# Designing a minibinder against the helicase UvrD2

The site on this target, the ATP-dependent DNA helicase UvrD2 from Pelotomaculum, poses a mixed chemical problem. Its short helices and loops present nonpolar side chains among charged ones and stretches of polar backbone. A binder must cover the greasy parts while compensating any polar group that it takes out of water.

Target sequence: MKQGGLSTPCSNLEPYAHFNTFCACAKEEVIISKNGKEDLVRELKRFRLIKSREESIAVYLIFNKEEMDALITAYPTSEDELLKEKGFGKIKVGKYGKDILEIFKE

Starting minibinder, 88 residues: SEEEEEEEEEDNLSPEEKALVRGVRAVVNAMDNGSGDAKKILANAEKLIKALEKFKKNNPGSKAIDSLLKYLTQQLADFRKAIALSNQ

All structures and binding outcomes here come from computation rather than measurement. Each round mutates the incumbent, the best design so far, and is compared with it. Target residues are always labelled as such; all others belong to the binder.

## Round 1: K70P

K70, in helix 4, lies against target S56 and I57. Predicted affinity decreases, and the starting design stays. Proline makes no steady contact, and S67 stops resting against target A58. The likely cost is both the lost side chain and a disturbed helix, since proline has no backbone NH to donate.

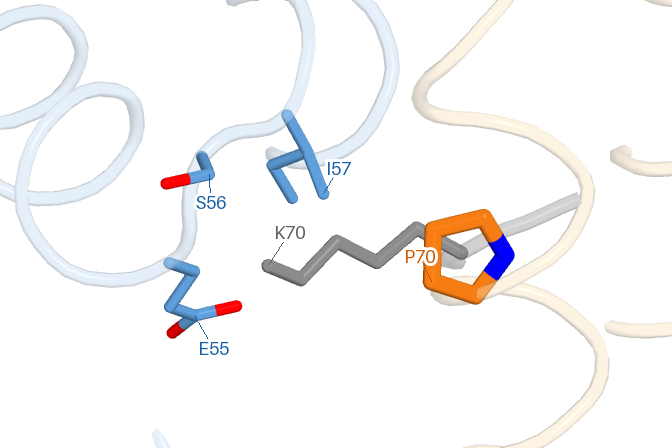
K70P beside target E55, S56 and I57, with the old side chain gray, the new one orange and target residues blue. Only one of the repeated predictions is pictured each time, with dashes for its possible hydrogen bonds; the text counts only contacts that most of the models share.

## Round 2: E6T/Y71A

E6 in helix 1 has no lasting target contact, while Y71 in helix 4 leans on target I57 and L61. Predicted affinity holds about level, so neither mutation is kept. T6 stays unengaged, and A71 still reaches both residues. S67 loses its packing against target A58, but D78 and F79 now meet target I91. The aromatic ring appears dispensable in this combination.

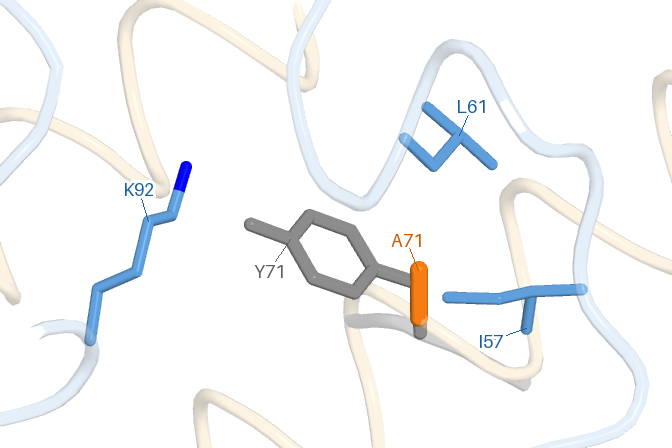
Y71A with target I57, L61 and K92.

## Round 3: E10L/L13P

E10 and L13, in the loop after helix 1, both rest on target Y60. The pair lowers predicted affinity and is dropped. L10 keeps touching the tyrosine, but P13 does not, the binder shifts, and D32 loses its packing against target I91. Uncovering part of the ring is a plausible cause, though proline may also reshape the loop.

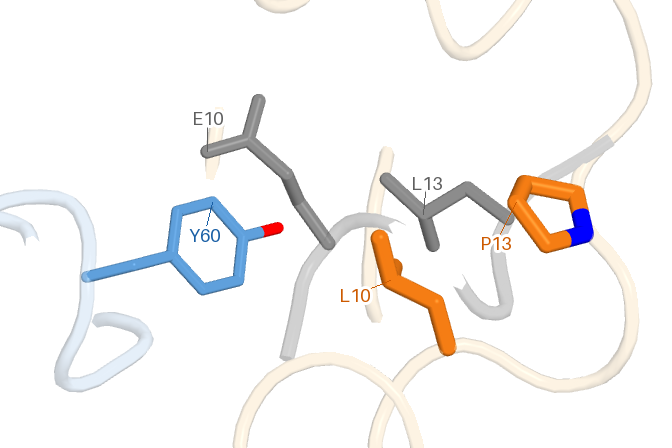
E10L/L13P near target Y60, with the old binder overlaid on the new pose.

## Round 4: D32W

D32, in helix 2, hydrogen-bonds to the backbone of target G89, K90, I91 and K92, and sits against target G89 and I91. Predicted affinity decreases, leaving the incumbent in place. Tryptophan retains only nonpolar contact with target I91. This stretch begins a target helix, where backbone NH groups lack helical partners, so the small carboxylate probably acts as a cap that an indole cannot replace.

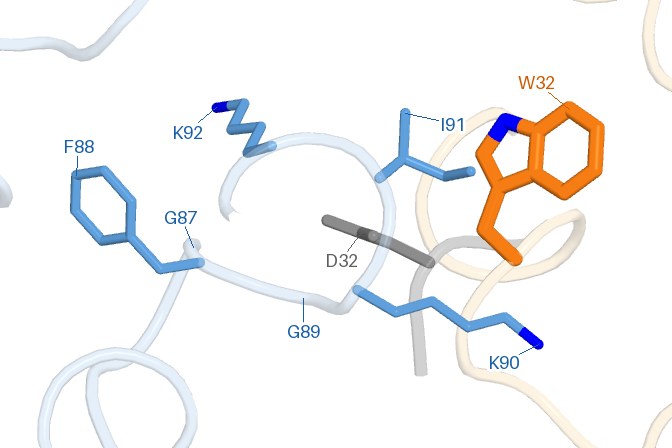
D32W against the target segment from G87 to K92.

## Round 5: E10I/V21A

Both E10 and helix 2's V21 touch target Y60. The variant is set aside because predicted affinity decreases. I10 maintains contact, whereas A21 falls out of reach. E6 gains a salt bridge to target R48, and D32 loses its packing against target I91. Thinner cover over the tyrosine may be responsible, but the two mutations cannot be separated.

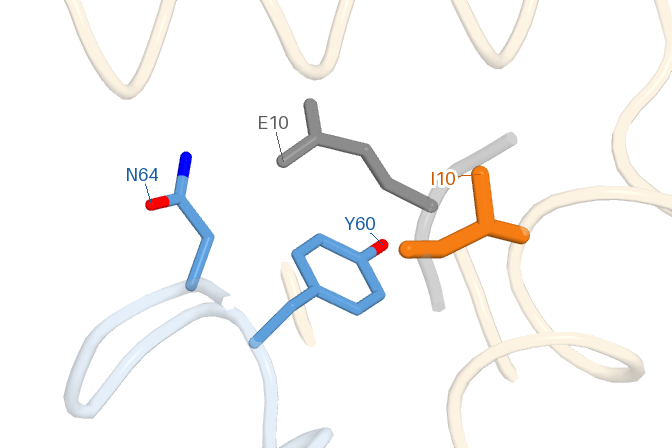
E10I with target Y60 and N64.

## Round 6: E8P/D32R/L68K

Loop residue E8 grazes target V59 and Y60, D32 binds the target backbone, and L68 in helix 4 contacts target L61. Predicted affinity decreases sharply, and the set is discarded. No reliable binding arrangement emerges, so new contacts cannot be read. Chemically, arginine is a poor partner for a helix start, lysine puts charge against a leucine, and proline constrains the loop; any could contribute.

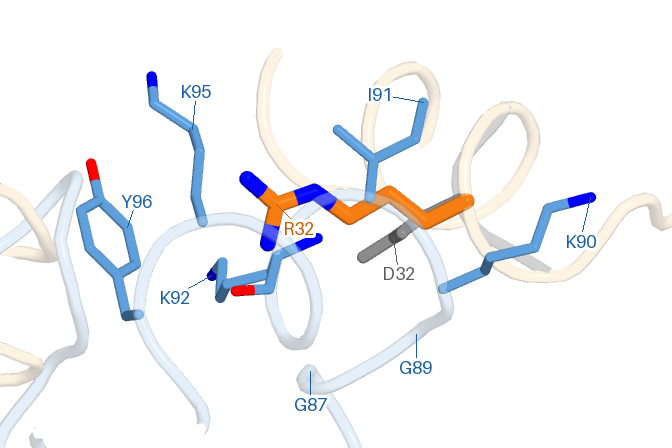
D32R near target G89 to K92, with the variant placed on the earlier design's pose.

## Round 7: E9I

E9, in the same loop, only brushes target Y60. Predicted affinity is essentially unchanged, and the incumbent stands. Isoleucine finds no steady partner, and S67 loses its packing against target A58. A nonpolar side chain presumably earns little where it has nothing to cover.

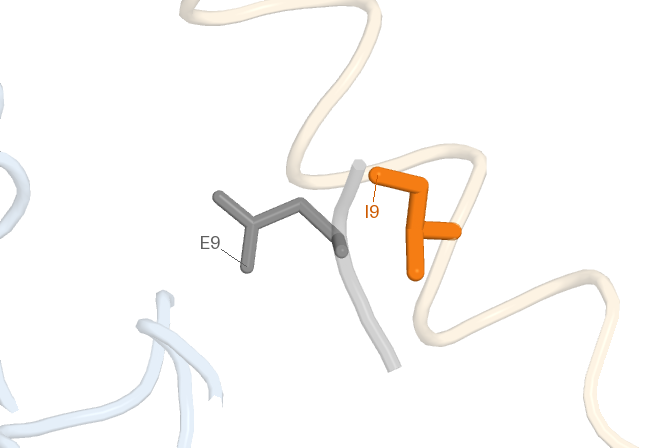
E9I with the old binder overlaid on the new pose and no target residue near enough to draw.

## Round 8: E6A/E9F/R25K

E6 is unengaged and E9 skims target Y60, while R25 in helix 2 hydrogen-bonds to that tyrosine's backbone and forms a salt bridge with target E67. Together the mutations decrease predicted affinity, and none is retained.

K25 preserves both polar interactions and adds contact with target L61. A6 meets target V59, F9 finds no partner, and E2 and E3 pick up contacts. However, D32 loses its hydrogen bonds to the backbone of target K90 and K92, and S67 its packing against target A58. The weakened cap may outweigh the gains.

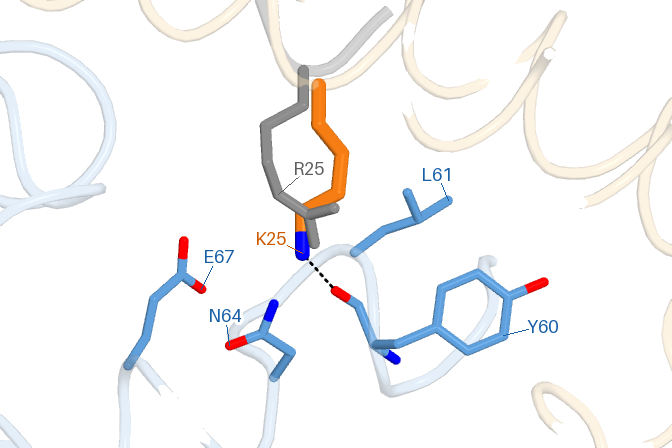
R25K among target Y60, L61, N64 and E67.

## Round 9: R25M/D32N

R25 engages target Y60 and E67, and D32 holds the backbone from target G89 to K92. A large decrease in predicted affinity rules out the pair. The complex cannot be placed with confidence. Methionine lacks arginine's charge and hydrogen-bond donors, and asparagine keeps aspartate's shape without its charge, so both polar anchors may be weakened at once.

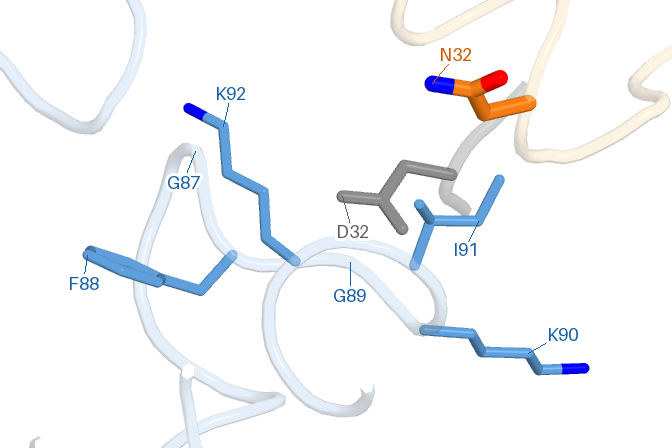
D32N beside target G87 to K92.

## Round 10: E7Y/D32F/S67M

E7 in helix 1 forms a salt bridge with target R48, and D32 caps the target helix. S67 in helix 4 touches target I57 and A58 and hydrogen-bonds to the latter's backbone. Predicted affinity decreases steeply, so the incumbent remains. Again the binding arrangement is uncertain. Each mutation replaces a polar partner with a bulkier, less polar side chain, and blame cannot be apportioned.

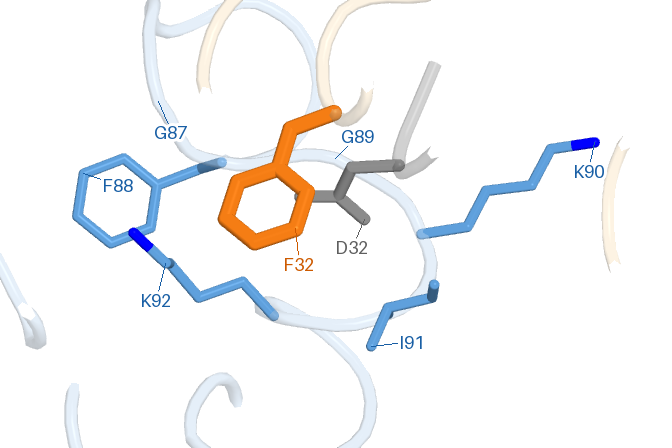
D32F and the target stretch from G87 to K92.

## Round 11: E8D/D32F

E8 makes glancing contact with target V59 and Y60, while D32 supplies the backbone hydrogen bonds. Here predicted affinity decreases greatly, and both mutations are dropped. D8 still grazes target Y60 and D11 gains a salt bridge to target K65, but F32 merely leans on target I91. Given round 4, losing the cap is the likelier cause.

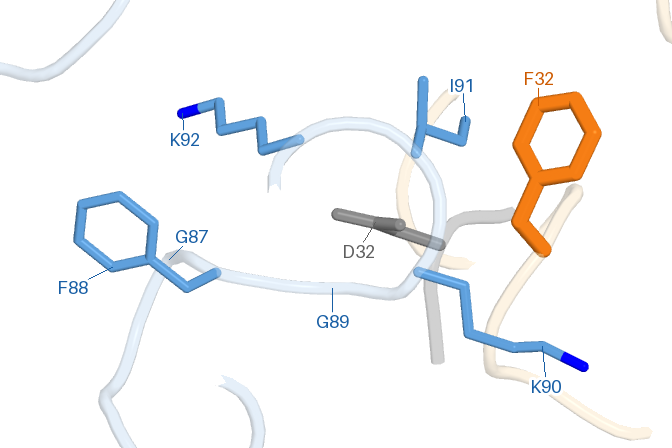
D32F near target G89, K90, I91 and K92.

## Round 12: E8M/A30L

E8 lightly touches target V59 and Y60, and A30 in helix 2 has no steady target contact. Predicted affinity increases, making this the new incumbent. M8 only grazes target Y60 and L30 remains unengaged, so the contacts do not explain the gain. An effect on the binder's own structure is possible, but neither mutation is tested alone.

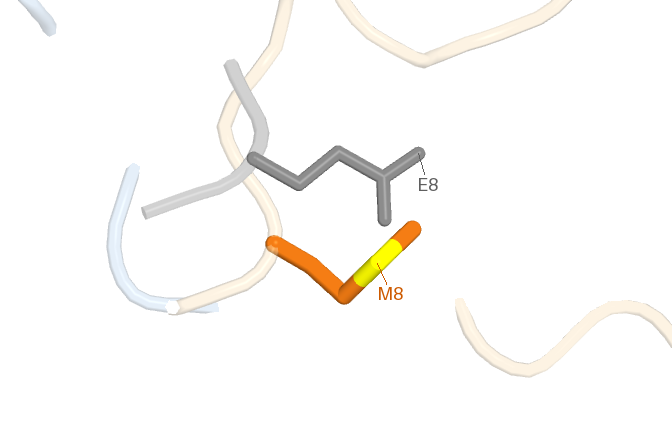
E8M, with no target residue close enough to be shown.

## Round 13: E10K/L13A/A64L

E10 and L13 lie against target Y60, which A64 in helix 4 just reaches. Predicted affinity decreases, and the round 12 design stays. K10 and A13 both lose the tyrosine, while L64 gets no firmer hold. New contacts form from E3, R25 and D78 to target K65, L61 and I91, respectively, but apparently do not compensate for the exposed ring.

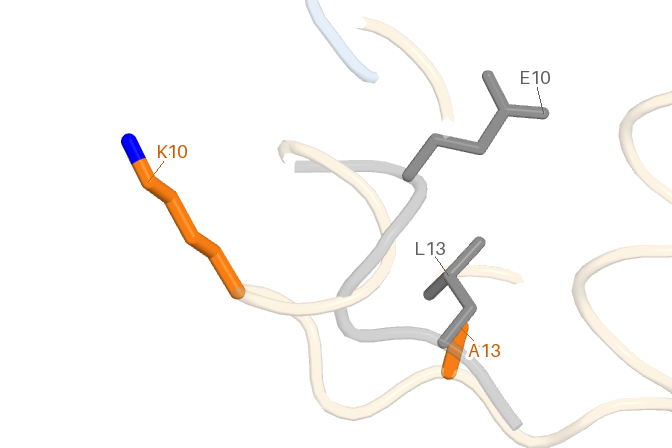
E10K/L13A with the old binder overlaid on the new pose and no target residue within drawing range.

## Round 14: E6M

E6 still has no steady partner on the target. With this mutation predicted affinity increases, and M6 joins the incumbent. The methionine makes light contact with target S52, I57 and V59. Its long, flexible, uncharged side chain probably suits this partly nonpolar patch, although such faint contacts make the explanation tentative.

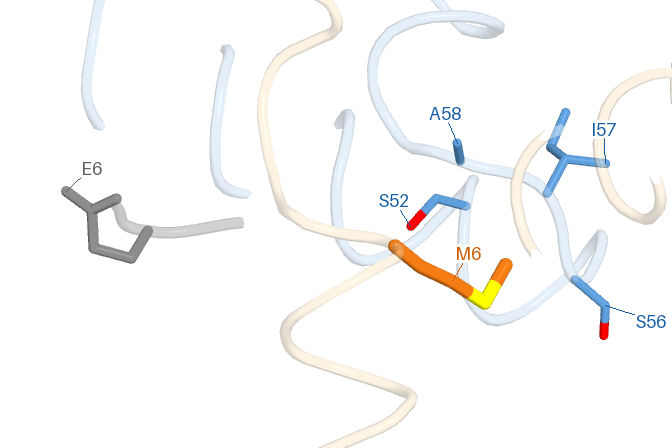
E6M near target S52, S56, I57 and A58, with the old binder overlaid on the new pose.

## Round 15: N29R/N33H/G34Q

In helix 2, N29 brushes target G87 and N33 brushes target G89; G34, in the following loop, is unengaged. Predicted affinity increases, and all three mutations are carried forward.

R29 forms a salt bridge with target E67 and lies along target K86, despite their like charges. H33 hydrogen-bonds to the backbone of target K86 and rests against it and target G89. Q34 skims target K90 and I91, and D32 gains a backbone-to-backbone hydrogen bond with target I91. The group seems to extend the interface around the cap, though no member can be credited individually.

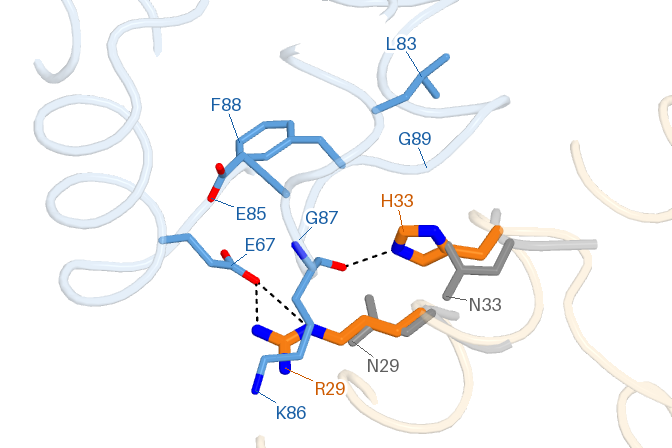
N29R and N33H with target E67 and the segment including K86, G87 and G89.

## Round 16: A43R/S67A/F79Y

A43 in helix 3 makes no steady target contact, S67 hydrogen-bonds to the backbone of target A58, and F79 in helix 4 touches target I91. The result is a large decrease in predicted affinity, so nothing is kept. R43 stays unengaged and Y79 keeps its contact, but A67 only grazes target I57, A58 and L61. The missing serine hydroxyl is one suspect; the other two mutations could also strain the binder's fold.

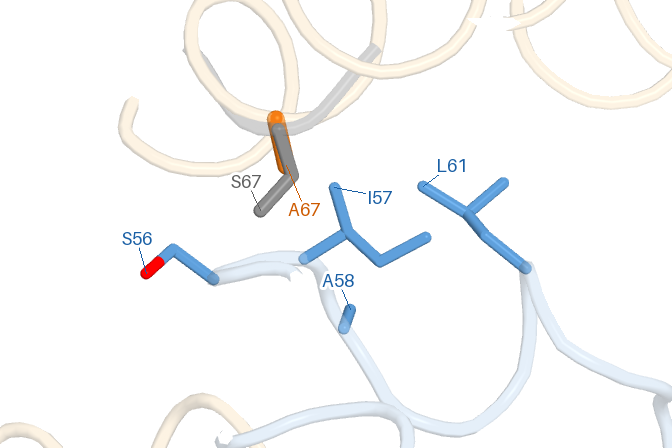
S67A beside target S56, I57, A58 and L61.

## Round 17: E10V/R25M/D78I

E10 rests on target Y60, and R25 hydrogen-bonds to its backbone while touching target N64. D78 in helix 4 forms a salt bridge with target K95. Predicted affinity decreases markedly, and the incumbent holds.

V10 keeps its contact, M25 merely brushes target Y60 and L61, and I78 trades the salt bridge for contact with target I91. The binder shifts: E3 and Q34 gain contacts, but E9, L13 and F79 lose target R48, Y60 and I91, respectively. Polar interactions at 25 and 78 may help hold the binder in register.

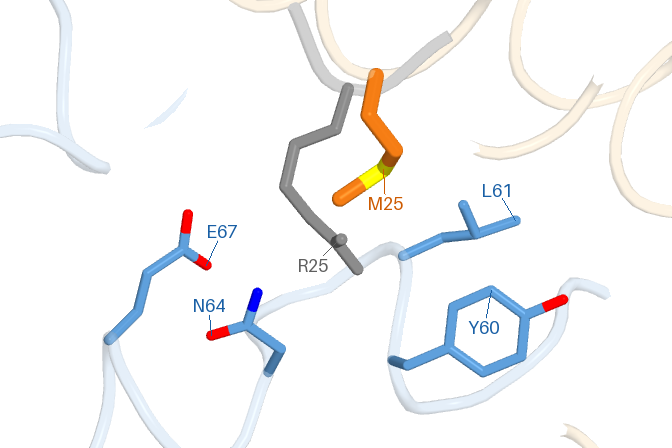
R25M with target Y60, L61, N64 and E67.

## Round 18: Y71F

Y71 lies against target I57 and L61, and in this incumbent also hydrogen-bonds to the backbone of target L61. Predicted affinity stays about the same, so tyrosine is retained. Phenylalanine keeps the packing without the hydrogen bond, suggesting that the hydroxyl contributes little net benefit.

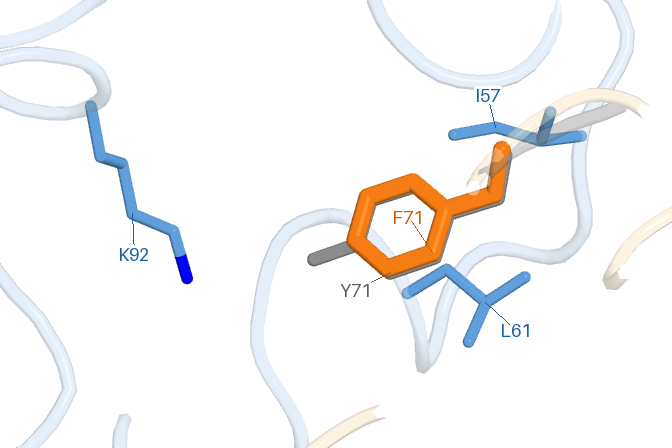
Y71F beside target I57, L61 and K92.

## Round 19: E4A/Y71F/A82M

E4 in helix 1 is unengaged, Y71 contacts target I57 and L61, and A82 in helix 4 touches target I91. No clear change in predicted affinity follows, and the incumbent stays. A4 remains unengaged, F71 again keeps only the packing, and M82 still meets target I91. H33 loses target K86, R29 gains target G87, and D32 rearranges its contacts with target K90 and I91. These changes may simply offset each other.

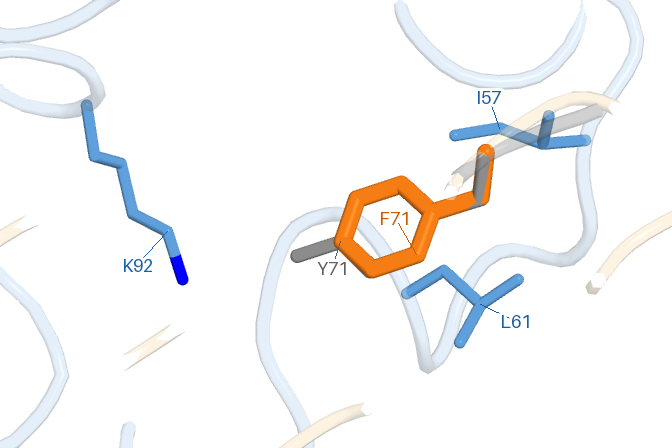
Y71F in the triple mutant, with target I57, L61 and K92.

## What this target wants from a binder

The best design comes from round 15 and carries E6M/E8M/N29R/A30L/N33H/G34Q. Its predicted affinity is far higher than the starting design's, and its interface is modelled with confidence.

Final sequence: SEEEEMEMEEDNLSPEEKALVRGVRAVVRLMDHQSGDAKKILANAEKLIKALEKFKKNNPGSKAIDSLLKYLTQQLADFRKAIALSNQ

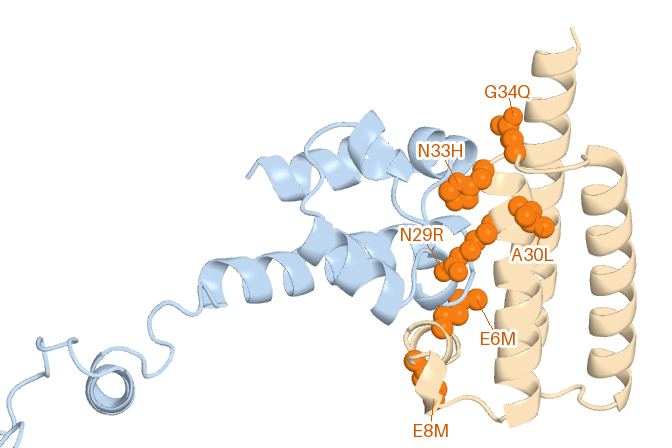
The final complex, with the target pale blue, the binder pale orange and side chains that differ from the start as orange spheres.

The predictions favor aspartate at 32, facing the backbone of target G89 to K92. Every variant replacing it loses predicted affinity, although only D32W is tested alone. Beside it, they favor R29, H33 and Q34 as a group, with R29 reaching target E67 and H33 the backbone of target K86.

Around target Y60, they favor keeping the cover from E10, L13 and V21 and the hydrogen-bond donor at 25. Methionine suits position 6, which in the final model lies against target S56 and I57 and pairs its backbone with target V59. M8 and L30 help as a pair, for unclear reasons.

Along helix 4, the favored design combines polar contacts from S67, Q74 and D78 with packing from L68, K70 and Y71 over target S56, I57 and L61, and from F79 and A82 over target I91. Position 71 tolerates phenylalanine and, in one combination, alanine.

The predictions argue against bulky replacements at 32 and proline at 70. Less certainly, because the evidence comes from combined mutations, they also disfavor shrinking the side chains around target Y60 or making 25, 67 and 78 nonpolar.